Fitting a minibinder to a halobacterial output domain

A binder at this site had to cover hydrophobic side chains spread over strands, helices and loops, while accommodating the arginines and glutamates among them. The target was a halobacterial output domain-containing protein, and the binder had 63 residues. All structures and outcomes here came from a prediction model, and none was measured.

Target sequence: MTPTTDGQFRVLDVRGETARLADCETHEPVDVTLDGDAVRPGYRVDAALAWEDGTARFETLDVVERTLLGYADGVTNLFEVALDVWEEAKREGLGVNARTTYDTDSEPNGAVYTFAEQPGERDVFADLRAGALPLEPLVDRLQEHADPPHEVFVLRPATHDFVLVYLVASKESVLANTVRDTYDLPRPSEPEP

Starting binder: MRRFPSPFTAEELRALFGSNGDWAVRPADPDDPTIVDVFWRRDDGSLRFQFRVRVDAEAARRR

Structure prediction before any mutation:
Amino acid sequence: MTPTTDGQFRVLDVRGETARLADCETHEPVDVTLDGDAVRPGYRVDAALAWEDGTARFETLDVVERTLLGYADGVTNLFEVALDVWEEAKREGLGVNARTTYDTDSEPNGAVYTFAEQPGERDVFADLRAGALPLEPLVDRLQEHADPPHEVFVLRPATHDFVLVYLVASKESVLANTVRDTYDLPRPSEPEP
Amino acid sequence: MRRFPSPFTAEELRALFGSNGDWAVRPADPDDPTIVDVFWRRDDGSLRFQFRVRVDAEAARRR
């Protein structure tokens, strides 16, 4: 039996009646079984988890940040900035590279990270989605410069050996809409606060 | 967001690659403290290279 846990968690993924959370302090992933709980990938929650026969459920749940998180595998229409960051990474021999993005008024509006993949090795896309490679430190870095809520996208191109994490600083911004339109990632409906 | 992202700090490296035991971080070159290699830990305990990462030089010197 695992112990009862209280804390803050990032919702990484929701599949059917199961949500995968990442503890915001330890980064340990944990699955909870949902019972009418209205969470979305990307939300940060203040919660108490109760355990029954090795299964976690929310005992208390307070959504404290409505950041959204989206995943798309096998994408074919990459932004030029993502390709530029990846090509720079390859030239410099780096497995992780990053760059600030800017709007048409030259104001920063997000950050692009590229994570190299090696065929036959760890599946970085799956690791990020499952919390085996934490996303939260990247969100923490963004929040030093931008207030939540954000929209964060984890994208894997069909024809390149990297995973793109695009952290869009402002939820419902022009950039967030552009990413969603490009990759057919409609914004989910959200429960009233 | 001006100079963002910057090289990773020691705290950020620990958060990304030190939190769950699946990863190990090693200096890439003893003469260049700004570059580290990140390995993933296989079930048999062996290490496989995954990422070379740019870091804050002070982060590399502190342990």

The binder met the target with its N-terminal loop, a short helix and a small sheet. Each variant made three substitutions in the running best, initially the starting binder, and was compared with it.

The first variant changed binder Ser6 to Phe, Pro7 to Met and Arg48 to Ser. The first two had made backbone hydrogen bonds to target Arg141, and the third a salt bridge to target Glu121. It underperformed in silico. Phe6 lay against target Ala98 and Tyr113, while binder Pro5 and Phe8 lost contacts. Ser48 only hydrogen-bonded to Glu121, so either the lost charge pair or the shifted loop could have been responsible.

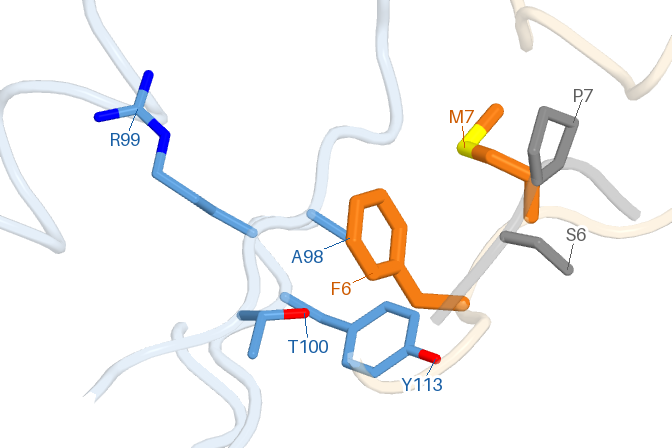
Ser6 to Phe and Pro7 to Met near target Ala98 and Tyr113, with old side chains gray, new ones orange and target residues blue. The close-ups each come from a single predicted structure, whose polar contacts are dashed; the text follows the consensus of the predictions, so the two can differ.

Next came Phe4 to Ile, Ser6 to Trp and Arg54 to Phe. Phe4 had touched target Ala111, Arg141, Leu142 and His145, and Arg54 had paired with target Glu92. Binding was predicted to be much weaker. Trp6 reached target Ala98, Arg99 and Arg141, but Ile4 made no lasting contact and the salt bridge vanished. Isoleucine was probably too short to replace the ring.

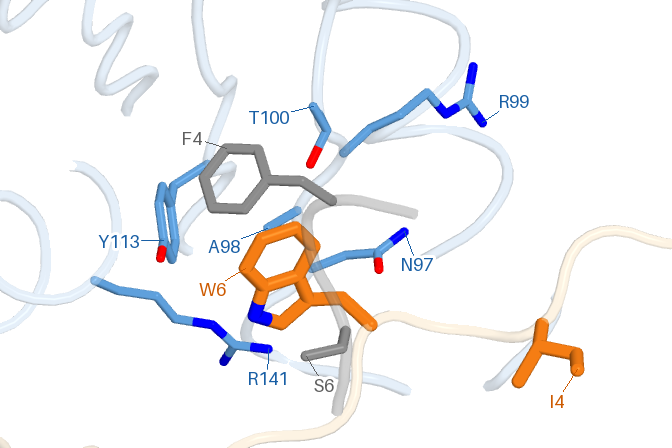
Phe4 to Ile and Ser6 to Trp near target Ala98, Thr100 and Arg141.

The third variant combined Met1 to Leu, Ala15 to Leu and Phe51 to Leu. Met1 had touched target Pro108 and His145, Ala15 target Pro137, and Phe51 a target patch including Val96, Phe115 and Val124. By the model, it was far less likely to bind. It could not be placed reliably, so no contacts explained the result.

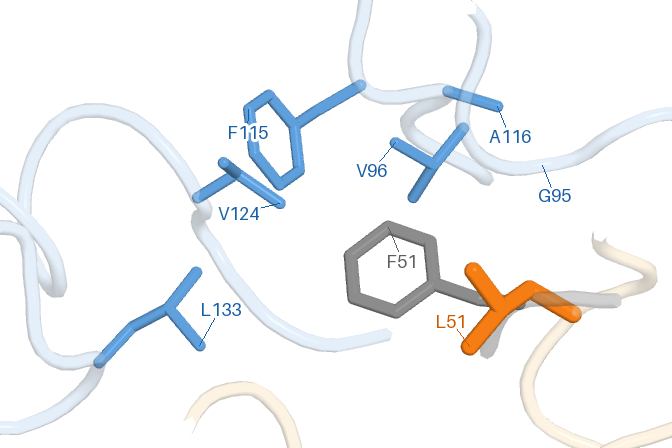
Phe51 to Leu near target Val96, Phe115 and Val124.

Arg2 to His, Ser19 to Asn and Gln50 to Val altered two residues that grazed the target and one, Gln50, with a backbone hydrogen bond to target Gln118. The set was computed to be strongly unfavorable. That bond survived and Asn19 bonded to target Thr26, but binder Trp23 lost its hold on target Ala132 and Leu133, suggesting an indirect cost.

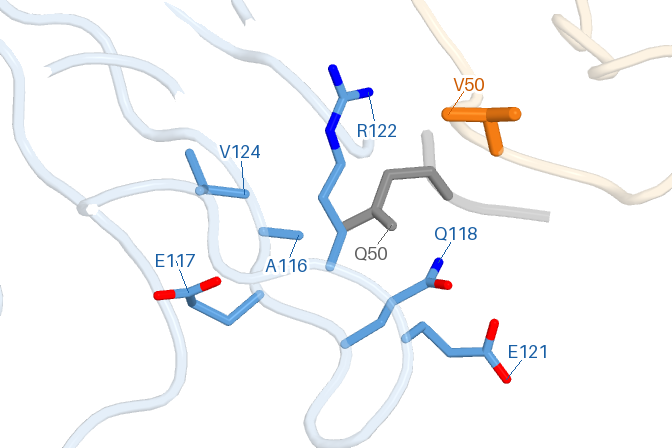
Gln50 to Val near target Gln118 and Arg122.

Met1 to His, Phe4 to Glu and Ala15 to Tyr replaced two neighbors of target His145 and one of target Pro137. These substitutions were predicted to destabilize the complex severely. No dependable pose emerged, although a carboxylate would plausibly suit Phe4's partly hydrophobic site poorly.

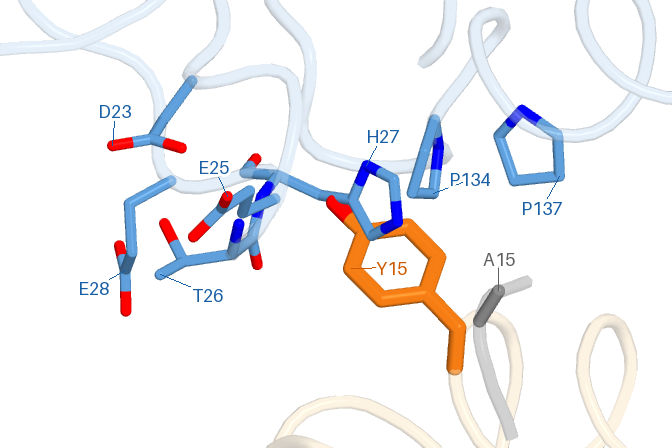
Ala15 to Tyr, laid onto the earlier pose, near target His27 and Pro137.

The sixth variant made Phe4 to Trp, Pro7 to Met and Glu12 to Met. All three old residues had contacted target Arg141, Glu12 through a salt bridge close to the like charge of target Glu144. It outperformed the start in silico and became the running best. Trp4 spanned target Thr100, Pro108, Leu142 and His145, Met7 touched target Ala111, and Met12 met target Tyr113 and Leu138. Greater burial and relief of repulsion may together have outweighed the lost salt bridge.

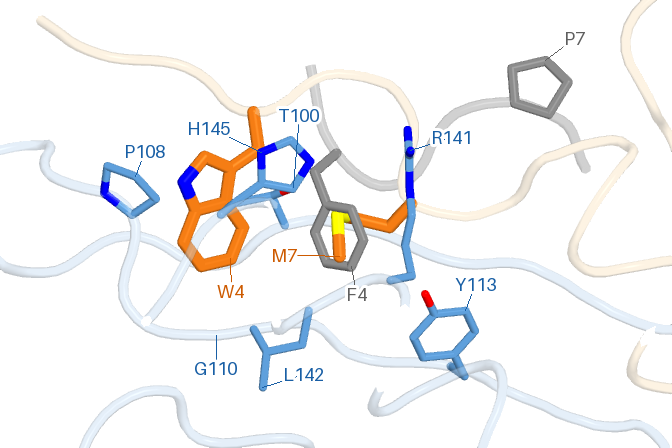
Phe4 to Trp and Pro7 to Met near target Pro108, Tyr113 and His145.

On this background came Arg3 to Glu, Leu16 to Thr and Arg52 to Lys. Arg3 had brushed target Tyr102, Leu16 had covered target Leu133, Pro134, Pro137 and Leu138, and Arg52 had paired backbones with target Gly95. Much weaker binding was predicted. The backbone bond persisted, but Thr16 scarcely reached its patch, probably being too small and polar for it.

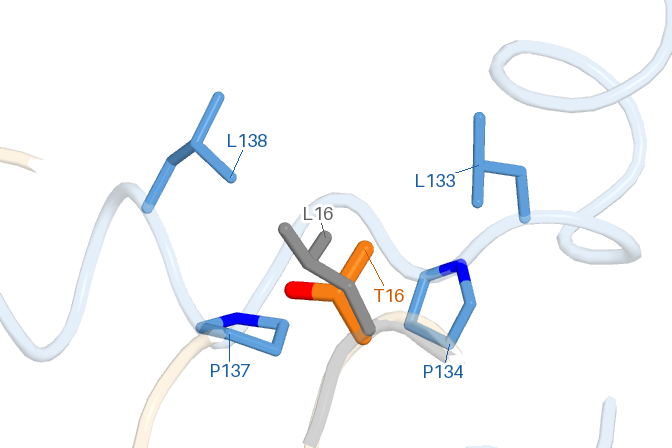
Leu16 to Thr near target Leu133, Pro137 and Leu138.

The eighth variant introduced Pro5 to Asn, Ser6 to Phe and Leu16 to Met. On the target, the old residues had contacted His145, Arg141 and the Leu133 patch, respectively. It was predicted to bind more tightly and became the running best. Asn5 hydrogen-bonded to target Arg141 and His145, Phe6 settled among target Ala111, Tyr113 and Leu142, and Met16 reached target Phe115. Phe6 had sat differently in the first variant, so its value probably depended on the surrounding loop.

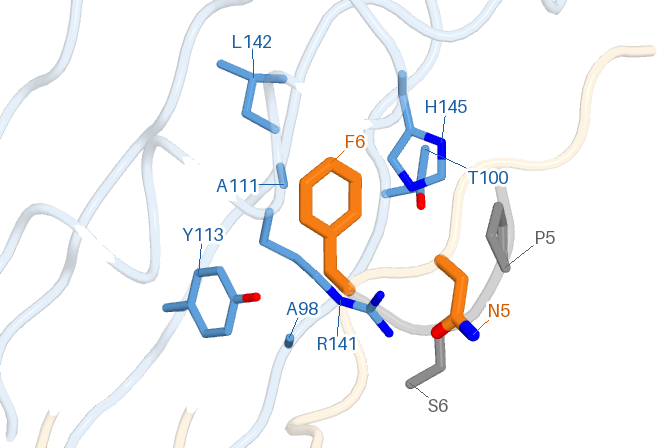
Ser6 to Phe and Pro5 to Asn near target Tyr113, Arg141 and His145.

Ala15 to Arg, Asp22 to His and Trp23 to Tyr followed. Ala15 had touched target His27 and Pro137, while the other two had engaged target Arg122, Asp22 by a salt bridge. Predicted binding was essentially unchanged, and the running best stood. Arg15 paired with target Asp140 and Tyr23 bonded to target Asp127, perhaps offsetting the lost charge pair.

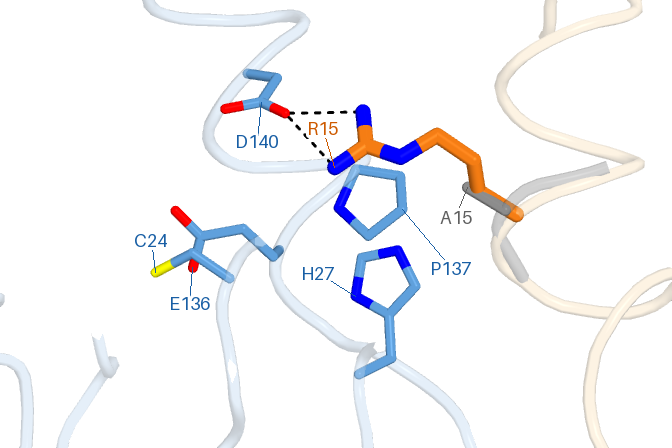
Ala15 to Arg near target His27, Pro137 and Asp140.

The tenth variant carried Arg3 to Leu, Trp4 to Phe and Val53 to Trp. Arg3 had lacked a steady partner, Trp4 had lain among target Pro108, His145 and their neighbors, and Val53 had touched target Val96. It greatly underperformed in silico. Leu3 gained target Tyr102, but Phe4 missed target Asn109, Ala146 and Ala169, and Trp53 found no new partner. Binder Phe6 and Phe8 also lost contacts, possibly disturbed by the smaller ring at position 4 or the bulk at 53.

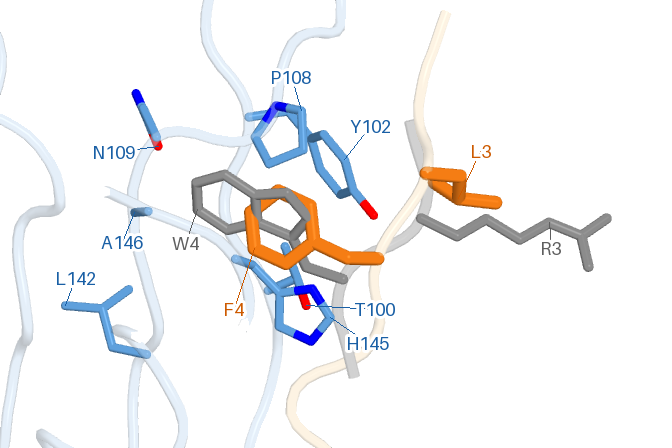
Trp4 to Phe and Arg3 to Leu near target Tyr102, Pro108 and His145.

Phe6 to Met, Trp40 to Glu and Arg54 to Ile came next. Phe6 had filled the space by target Ala111, Trp40 had rested on target Glu121 and Arg122, and Arg54 on target Leu94. The combination was computed to be highly unfavorable. Ile54 kept its partner, but Met6 lost target Thr100 and His145, and Glu40 had no stable contact. Removing either ring could have been costly, and Glu121 may have repelled the new acid.

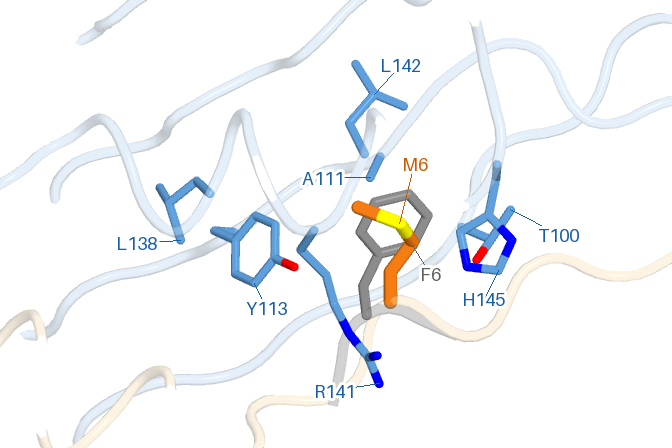
Phe6 to Met near target Ala111, Tyr113 and Leu142.

The twelfth variant made Thr9 to Gln, Asn20 to Leu and Phe51 to Trp. The first two had skimmed target Arg141 and Ala132, respectively, while Phe51 had covered target Val96 and Phe115. By the model it was about equally likely to bind, and it was not kept. Gln9 and Leu20 added contacts, and Trp51 held the patch while bonding to the backbone of target Ala116, suggesting room for a larger ring.

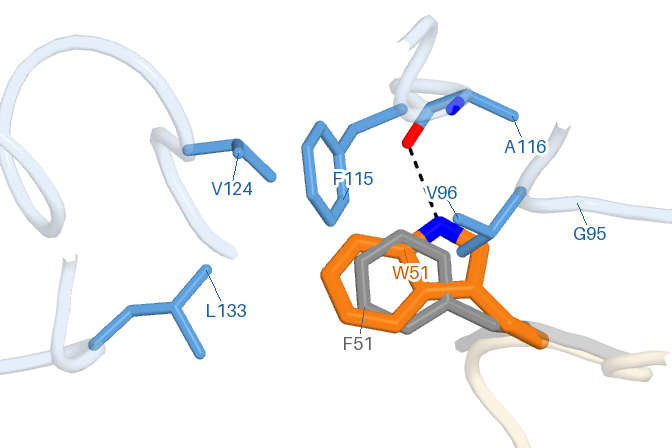
Phe51 to Trp near target Val96, Phe115 and Ala116.

Asn5 to Gly, Met7 to Pro and Ser19 to Asp replaced two residues hydrogen-bonded to target Arg141 and one touching target His27. They were predicted to destabilize the complex. Pro7 gained contacts around target Ala98 and Tyr113, but Gly5 lost its position's hydrogen bonds and Asp19 disengaged. Glycine may also have loosened the loop.

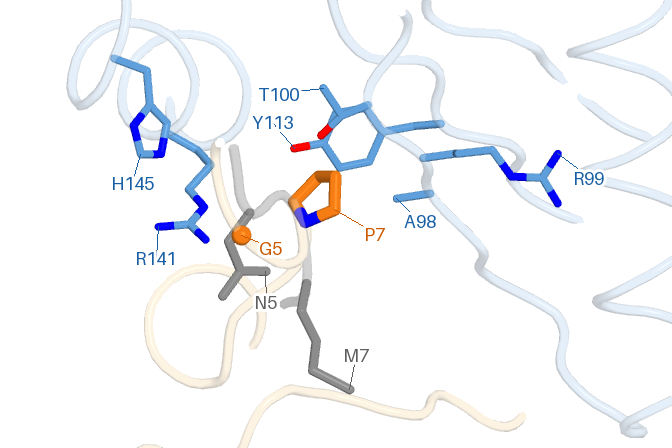
Met7 to Pro and Asn5 to Gly near target Ala98, Tyr113 and Arg141.

Phe17 to Trp, Ser19 to Arg and Asp22 to Leu changed the partners of target Leu133, His27 and Arg122, respectively. Computed binding hardly moved, leaving the running best in place. Each position kept its partner, and Arg19 bonded to the backbone of target Glu25. The Asp22 salt bridge again appeared replaceable.

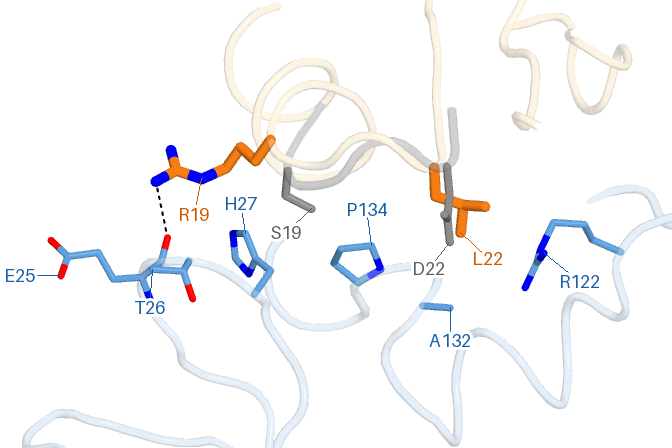
Ser19 to Arg and Asp22 to Leu near target Glu25, His27 and Arg122.

The fifteenth variant combined Met12 to Gln, Ala15 to Arg and Trp40 to His. The first two had shared target Pro137, with Met12 also reaching target Leu138, and Trp40 had lain on target Glu121 and Arg122. It performed comparably in silico and was set aside. Gln12 hydrogen-bonded to target Tyr113 and Pro137, His40 bonded to Arg122, and Arg15 again paired with target Asp140. Polar bonds seemingly compensated for reduced packing.

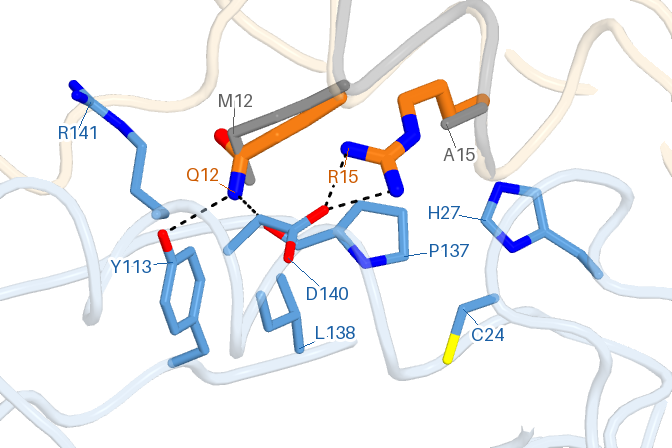
Met12 to Gln and Ala15 to Arg near target Tyr113, Pro137 and Asp140.

Phe6 to Thr, Thr9 to Tyr and Asp56 to Gln changed the ring beside target Tyr113 and Leu142 and two residues in faint contact with target Arg141. The model judged binding far less likely. The pose was too uncertain to interpret, though losing the ring was a plausible cause.

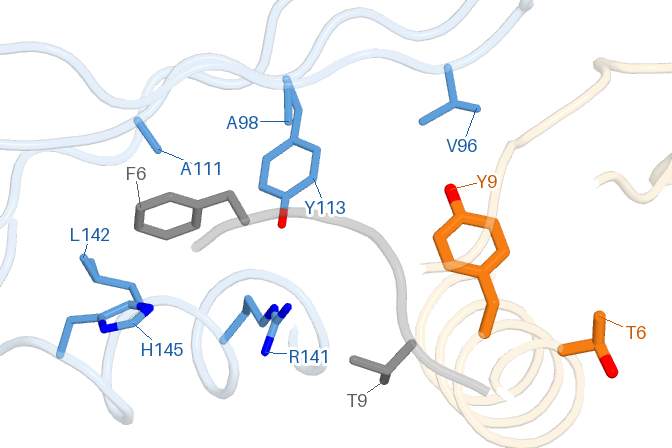
Phe6 to Thr and Thr9 to Tyr, laid onto the earlier pose, near target Tyr113, Arg141 and Leu142.

The eighth variant was the overall best, carrying Phe4 to Trp, Pro5 to Asn, Ser6 to Phe, Pro7 to Met, Glu12 to Met and Leu16 to Met. It far outperformed the start in silico, with a confidently predicted interface.

Final binder: MRRWNFMFTAEMLRAMFGSNGDWAVRPADPDDPTIVDVFWRRDDGSLRFQFRVRVDAEAARRR

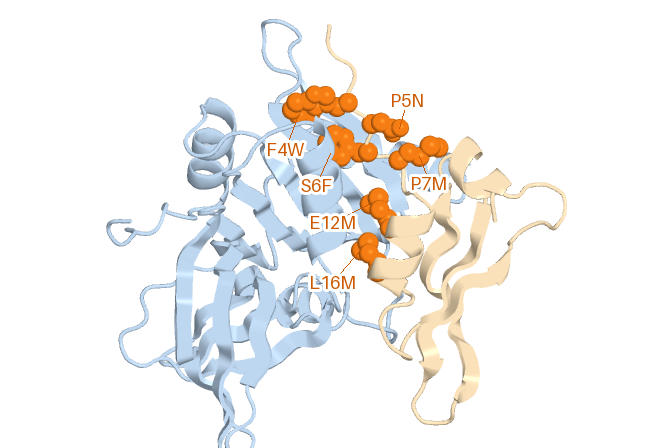
The final complex, with the target pale blue, the binder pale orange and side chains that differ from the start as orange spheres.

Because substitutions came in groups, individual preferences remained inferences. The predictions favored an aromatic binder loop, with Trp4 by target Pro108 and His145, Phe6 by target Ala111 and Leu142, and Phe8 on target Val96 and Tyr113, supported by hydrogen bonds from Asn5. They also favored an uncharged Met or Gln at binder position 12, a long hydrophobic side chain at 16, and Phe or Trp at 51, beside the backbone pairing with target Gly95. Binder positions 15, 17, 20 and 22 tolerated some change. The predictions argued against nonaromatic residues at 4, 6 and 51, glycine at 5, a small polar residue at 16, and an acid at 40.